Student: The target is a CdiI immunity protein domain-containing protein from Methylocaldum, and the binder is a nanobody.

Target sequence: MMSSFPHLDSFIHIYFGQDFDLIADNMEDLVADFARSSSPDDIRALRADIARFFQQADVESAFKQVYENDIDPHAWHHTADSFLRRVDFLLSNNNP

Starting nanobody: EVQLVESGGGLVQAGGSLRLSCVASGIEFRPFDMAWYRQPPGNERDWVATIMPGGPEQADSVKGRFTVSRDNAKNTLYLQMNSLEPEDTATYYCWDFDSFIWGQGTLVTVSS

A model of the two together, with the target as the first chain:
């Protein structure tokens, strides 16, 4: 593994990869399943990986380079930027 | 545009104290979901403390020593750091969960 974002990598591969619909069919339920099955430290680590991902100058290009074989955010009606922001929001217990 | 500017860093002896500030500008910001992270030399940015509606949380390594707080009138987040240890040496960054923006950082060096 050569990724600087190990918790984000694992999250995307498991929950948004080829077999995501075996877990749930929408983002809210996918993130909820992760949150229920994870420790507070794992949730904080995922949120930290997301925050560190935004250190990159071009989030869209960086996301595509790393995750294009797992997810196309446009299929979820998101850009990479808005997808990551939505995940973080849902992890914080969705306070609209 | 939203900007976050950290200040208050410096050189301090072990056992000493510092208070860091992060001033947000560019919008009337909602002050509830902000965090401090730190990046030790040669390492990744690690979570330090978050302030949110349910109250502040701190990493285990800083509990009892660091306190995060805010002044909504000044759009400023604070980190009070007491009982500093050489292991606390890092560049400290402010992160805003609404704007998804990092500050530029302020260096804290703790000498033994």
């Amino acid at each position: 593994m050569m990724s600087s974002f190990p918790h984000l990598d694992s999250f995307i591969h498991i929950y948004f990869g080829q077999d995501f619909d075996l877990i749930a069919d929408n983002m809210e339920d996918l993130v909820a399943d992760f949150a229920r099955s994870s420790s507070p430290d794992d949730i904080r680590a995922l949120r930290a990986d997301i925050a560190r991902f935004f250190q990159q100058a071009d989030v869209e290009s960086a996301f595509k380079q790393v995750y294009e074989n797992d997810i196309d955010p446009h299929a979820w009606h998101h850009t990479a930027d808005s997808f990551l922001r939505r995940v973080d929001f849902l992890l914080s217990n969705n306070n609209p | 545009e939203v900007q976050l500017v950290e200040s208050g860093g410096g050189l301090v002896q072990a056992g000493g104290s510092l208070r860091l500030s992060c001033v947000a500008s560019g919008i009337e910001f909602r002050p509830f979901d902000m965090a401090w992270y730190r990046q030790p030399p040669g390492n990744e940015r690690d979570w330090v403390a978050t302030i949110m509606p349910g109250g502040p949380e701190q990493a285990d390594s800083v509990k009892g020593r660091f306190t995060v707080s805010r002044d909504n009138a000044k759009n400023t987040l604070y980190l009070q750091m007491n009982s500093l240890e050489p292991e606390d040496t890092a560049t400290y960054y402010c992160w805003d969960f609404d704007s998804f923006i990092w500050g530029q950082g302020t260096l804290v060096t703790v000498s033994s």

How does the starting design sit?

Tutor: Every structure and outcome here comes from prediction, with nothing measured. Numbering runs sequentially along each chain, not by an antibody scheme.

The nanobody lies against the target's helices. From CDR3, Trp95 rests on the target's Ala51 and Phe54, Phe97 on Arg47 and Asp88, and Phe100 on Phe54, Arg85 and Asp88. From the framework, Tyr37 meets the target's Ala48 and Trp47 its Arg44, while Trp102 covers Ala51 and Gln55 and hydrogen-bonds to the Ala51 backbone. The binder's Arg45 lies along Arg52 and Gln55, with a backbone hydrogen bond to Arg52. Salt bridges join the binder's Glu44 to the target's Arg52, and Glu57 in CDR2 to Arg44.

Student: F100G removes the CDR3 ring that lies against the target's Phe54, Arg85 and Asp88. What happens?

Tutor: The mutant scores below the starting design, and its position on the target is uncertain. Glycine has no side chain, so it probably leaves that patch uncovered and loosens the loop.

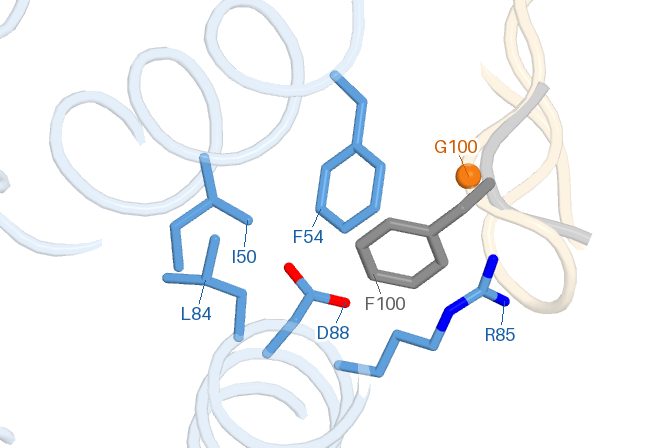
F100G overlaid on the earlier pose near Ile50, Phe54, Arg85 and Asp88, with the old side chain gray, the new residue orange and target residues blue. Here and below, any dashes link polar atoms that lie close in one sampled model; a bond that most other predictions lack is treated as absent in the text.

Student: What about F97V, at the CDR3 ring touching the target's Arg47 and Asp88?

Tutor: It underperforms the start in silico by a wide margin, with no reliable placement. Valine branches right next to the backbone, which may suit this loop poorly.

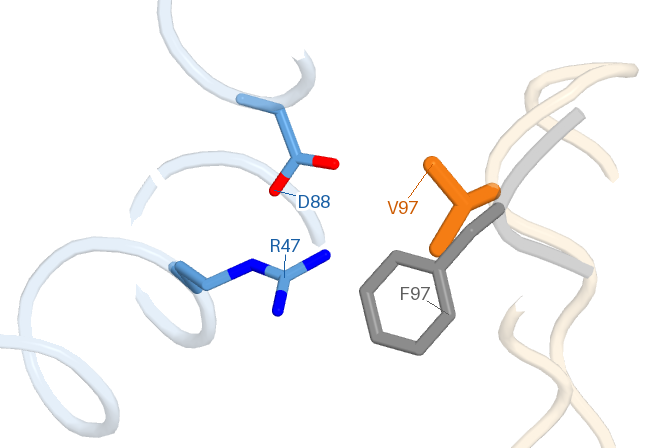
F97V overlaid on the earlier pose, beside the target's Arg47 and Asp88.

Student: F100E puts an acid where the ring meets the target's Phe54, Arg85 and Asp88. How does it fare?

Tutor: Far below the start, and the complex is unsettled. Glutamate could in principle pair with Arg85, but it would also bring negative charge near Asp88 and offer little to Phe54.

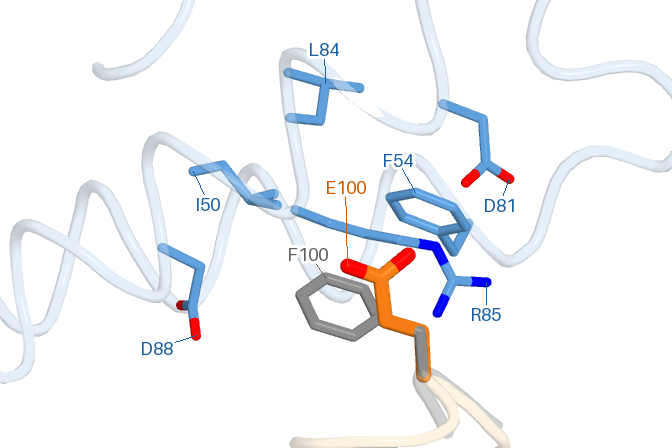
F100E overlaid on the earlier pose, among the target's Phe54, Asp81, Arg85 and Asp88.

Student: And F100Q, a neutral amide in place of that same ring?

Tutor: This also scores far below the start, without a dependable pose. So charge alone is unlikely to explain the glutamate result; the missing nonpolar ring is the common factor.

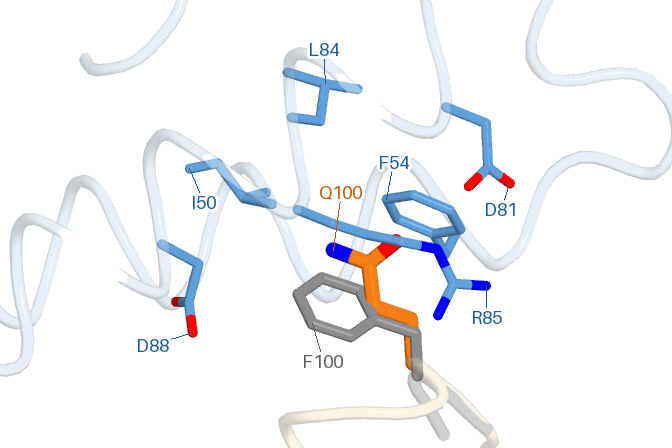
F100Q overlaid on the earlier pose, among the target's Phe54, Asp81, Arg85 and Asp88.

Student: D33E lengthens an acid in CDR1 that has no consistent contact with the target. What follows?

Tutor: The mutant outperforms the start in silico and becomes the best design so far. Glu33 forms a salt bridge with the target's Arg47, and the extra methylene plausibly makes that reach easier. Meanwhile the binder's Glu44 loses its bridge to Arg52, and Phe97 leaves Asp88. Later mutants keep Glu33 as their starting point.

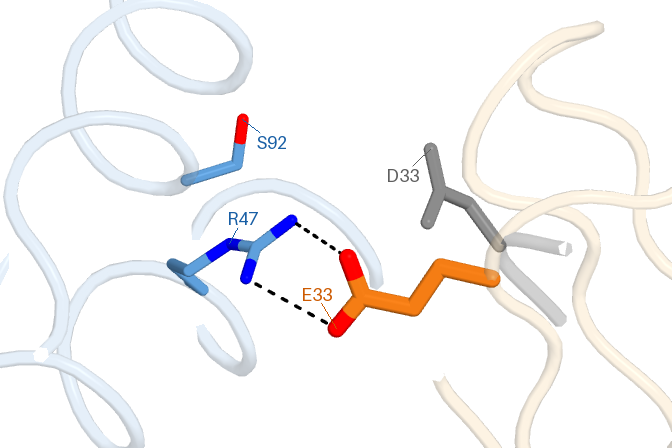
D33E with the target's Arg47 and Ser92.

Student: Phe97 now rests on just the target's Arg47. What does F97L do?

Tutor: It scores far below the best design so far, and no trustworthy pose emerges. Leucine is hydrophobic too, but its forked shape may fit badly where a flat ring lies along an arginine.

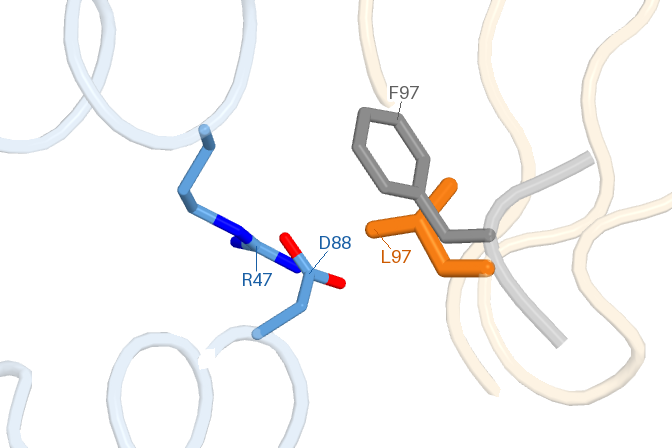
F97L with the target's Arg47 and Asp88.

Student: And F97G, taking away that side chain beside Arg47 altogether?

Tutor: It comes out about level with the best design so far and is not kept. Gly97 has no lasting target contact, Glu33 gains a bridge to the target's Arg44, and Phe100 loses touch with Ile50, a neighbor it has in the Glu33 design. The new bridge may compensate. The ring is evidently dispensable, so valine and leucine may be worse than an empty space, though the contacts don't show why.

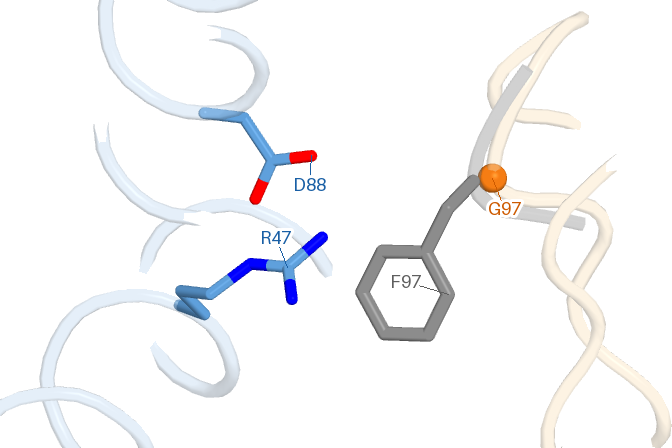
F97G with the target's Arg47 and Asp88.

Student: Ser99 in CDR3 makes a backbone hydrogen bond with the target's Arg85. What about S99K?

Tutor: There is little to choose between them, so serine stays. Lys99 only grazes Arg85, and Phe100 again slips off Ile50. Neither that hydrogen bond nor the Ile50 contact seems essential.

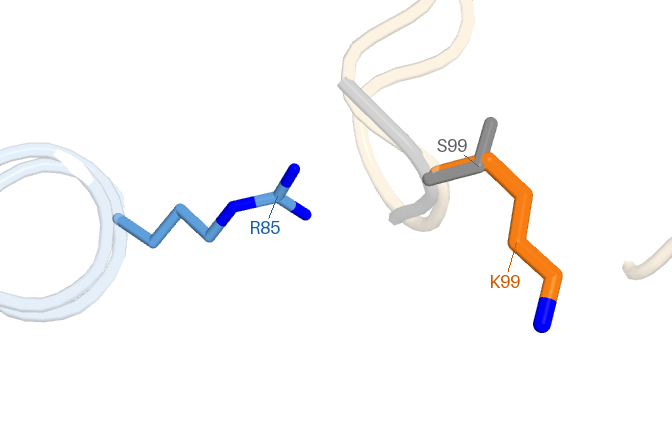
S99K with the target's Arg85.

Student: S99Y puts a large ring at that same position by Arg85. Does it matter?

Tutor: It ties, roughly, and is not carried forward. Tyr99 keeps the backbone hydrogen bond, and the binder's Glu44 regains its bridge to Arg52 with no evident benefit. Position 99 appears tolerant of very different side chains.

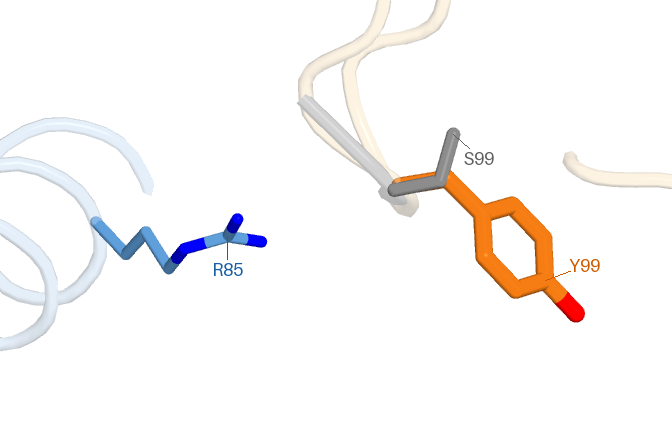
S99Y with the target's Arg85.

Student: In the best design so far, Phe100 touches the target's Ile50, Phe54, Arg85 and Asp88. How does F100V compare?

Tutor: It underperforms heavily in silico and cannot be placed with confidence. Valine is nonpolar, but probably too short to span that patch.

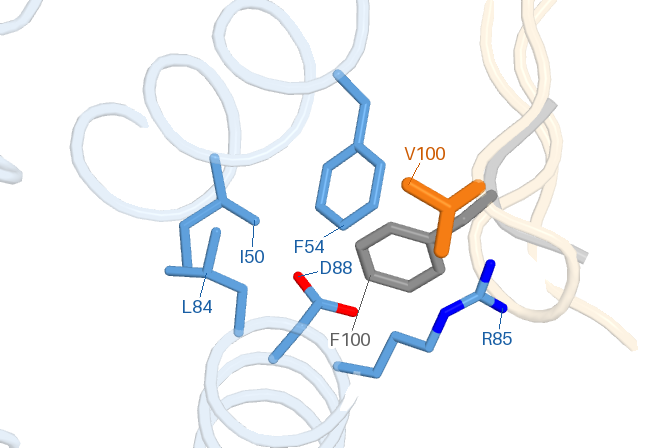
F100V overlaid on the earlier pose, near the target's Ile50, Phe54, Arg85 and Asp88.

Student: F100I offers those same neighbors one more carbon than valine. And the result?

Tutor: Again far below the best design so far, with an uncertain pose. Hydrophobicity alone seems insufficient, as a branched chain lacks the broad face of a ring.

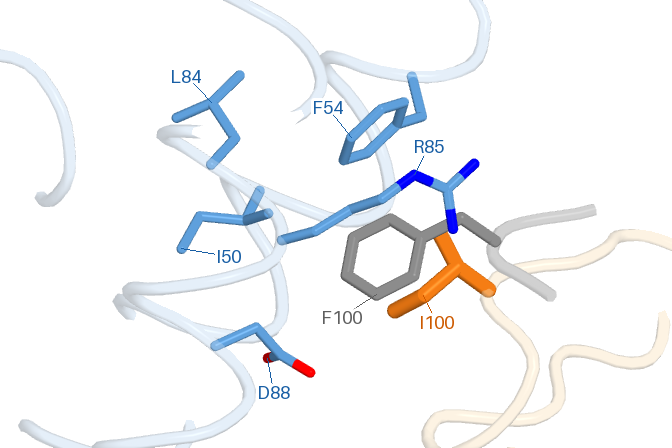
F100I with the target's Ile50, Phe54, Arg85 and Asp88.

Student: What of F100H, which sets a different ring against that patch?

Tutor: The mutant scores far lower, and its docking is unresolved. Histidine is flat, but smaller and more polar, likely a poor partner for the target's Ile50 and Phe54.

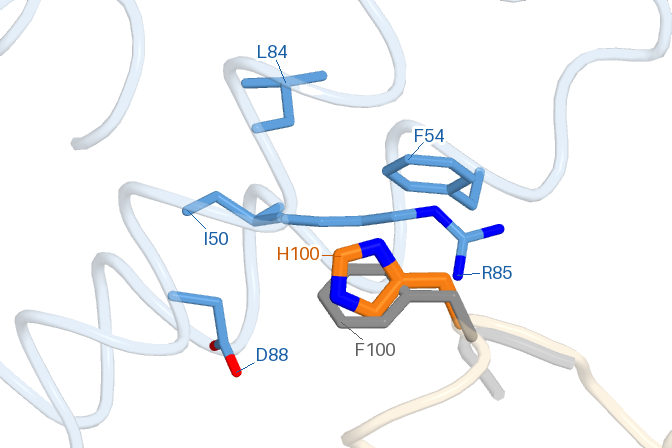
F100H overlaid on the earlier pose, near the target's Ile50, Phe54, Arg85 and Asp88.

Student: W95Y swaps the CDR3 tryptophan resting on the target's Ala51 and Phe54 for another aromatic. How does that go?

Tutor: It falls far below the best design so far, leaving no reliable arrangement. Alanine's tiny side chain lets a broad indole lie close to the helix, and tyrosine's single ring may not fill that space.

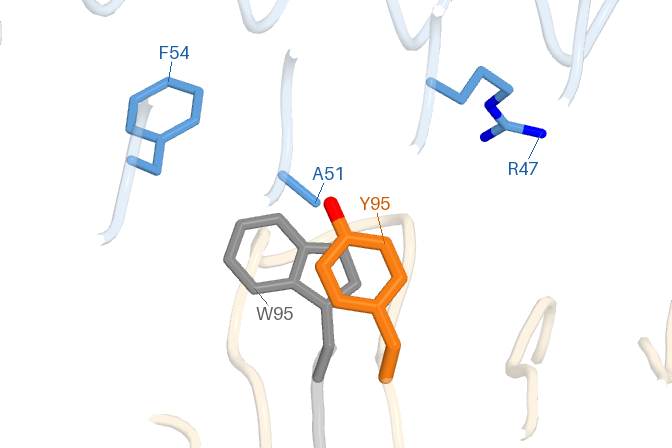
W95Y with the target's Arg47, Ala51 and Phe54.

Student: F100K replaces the ring on the target's Ile50, Phe54, Arg85 and Asp88 with a positive chain. What then?

Tutor: A large drop in silico, with no settled pose. Lysine might pair with Asp88, but it would sit near Arg85 and cover the nonpolar residues poorly. No replacement tried here matches phenylalanine.

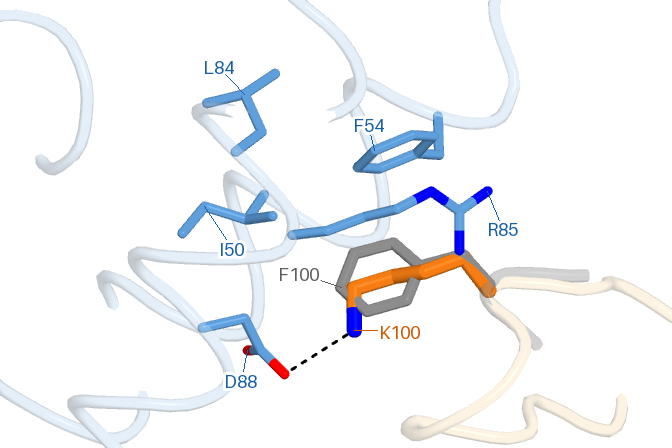
F100K with the target's Ile50, Phe54, Arg85 and Asp88.

Student: F97Y adds a hydroxyl to the ring lying against the target's Arg47. How does it score?

Tutor: Above the best design so far, so Tyr97 is carried forward with Glu33. It rests on Arg47 just as phenylalanine does, and no new contact accounts for the gain. Tyrosine may simply suit these charged surroundings better while keeping the flat shape.

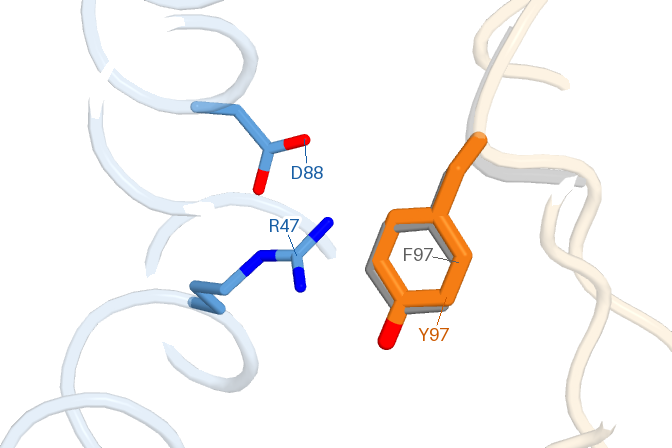
F97Y with the target's Arg47 and Asp88.

Student: The binder's Met52, in CDR2, has no regular contact with the target. What does M52K do?

Tutor: It outperforms the best design so far in silico and takes its place. Lys52 just brushes Asn95 and Pro96 at the target's C-terminal end. A flexible, charged side chain may suit this edge of the interface, but such faint contact is a weak explanation.

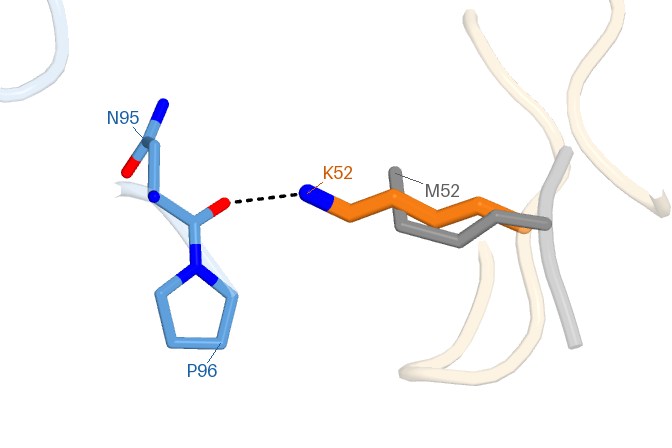
M52K with the target's Asn95 and Pro96.

Student: And K52L, replacing that lysine near the target's Asn95 and Pro96?

Tutor: It scores far below the lysine design, and the pose becomes doubtful. Methionine is tolerated here, so lost charge is probably not the whole story. Leucine's branching may be awkward where both unbranched chains fit.

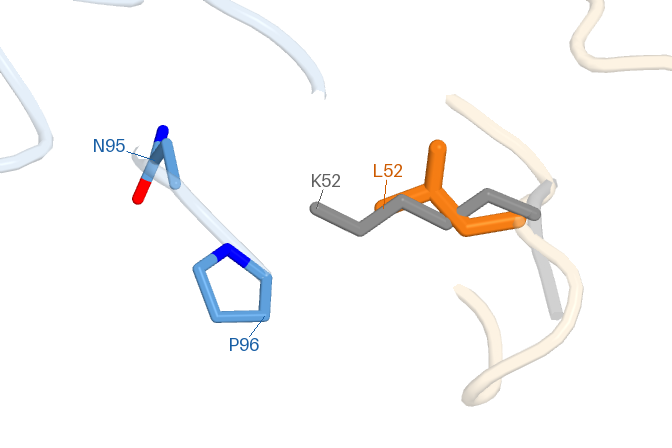
K52L overlaid on the earlier pose, near the target's Asn95 and Pro96.

Student: Y97K exchanges the ring on the target's Arg47 for a lysine. Where does that land?

Tutor: Far below the best design so far, with no convincing placement. A positive charge beside Arg47 is probably repelled, and it may compete for the binder's own Glu33.

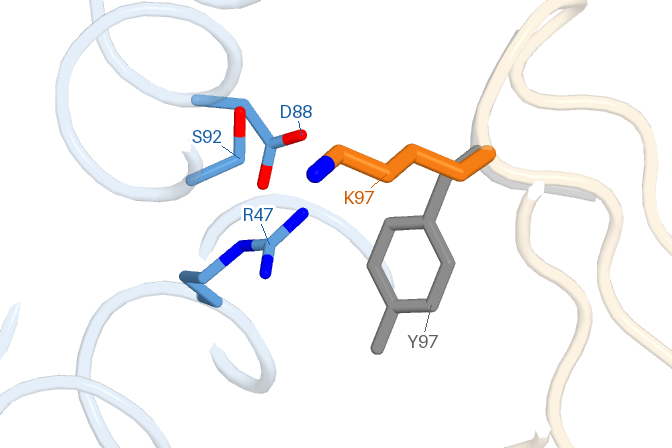
Y97K overlaid on the earlier pose, near the target's Arg47, Asp88 and Ser92.

Student: E33D shortens the acid bridging to the target's Arg47, now with Lys52 and Tyr97 present. What happens?

Tutor: The mutant underperforms in silico, so glutamate stays. In this background Asp33 also bridges to Arg47, so merely having the bridge doesn't explain the difference. The longer side chain may make it with better geometry.

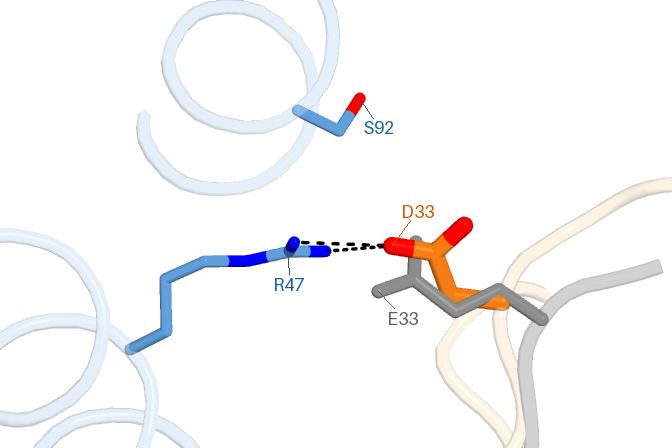
E33D with the target's Arg47 and Ser92.

Student: Which design is best overall?

Tutor: The one carrying D33E, F97Y and M52K. It scores far above the start, and its interface is predicted with confidence.

Final nanobody: EVQLVESGGGLVQAGGSLRLSCVASGIEFRPFEMAWYRQPPGNERDWVATIKPGGPEQADSVKGRFTVSRDNAKNTLYLQMNSLEPEDTATYYCWDYDSFIWGQGTLVTVSS

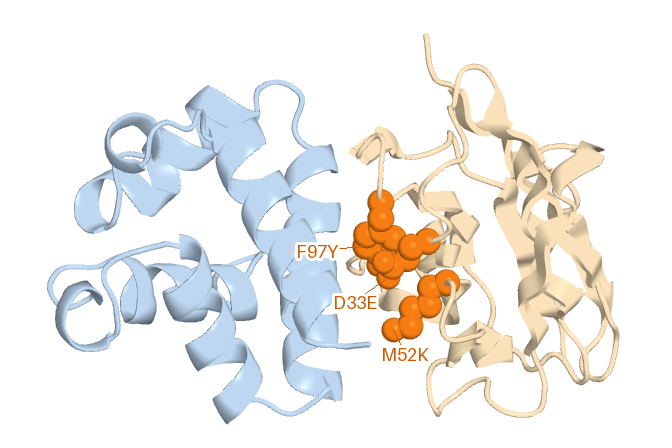
The final complex, with the target pale blue, the binder pale orange and the side chains that differ from the start as orange spheres.

Student: So what does this target want from a binder?

Tutor: The predictions favor large aromatics over its helices: the binder's Trp95 on Ala51 and Phe54, and Phe100 on Phe54, Arg85 and Asp88. At the target's Arg47 they favor glutamate at binder position 33 and tyrosine at 97. Lysine is preferred at binder position 52, for unclear reasons, while 99 is permissive. The binder's Tyr37, Arg45, Trp47, Trp102 and the Glu57 bridge to Arg44 complete the modelled interface, though none is tested by a change.

The predictions argue against shrinking Trp95, putting small, aliphatic, polar or charged residues at 100, using valine, leucine or lysine at 97, and placing leucine at 52.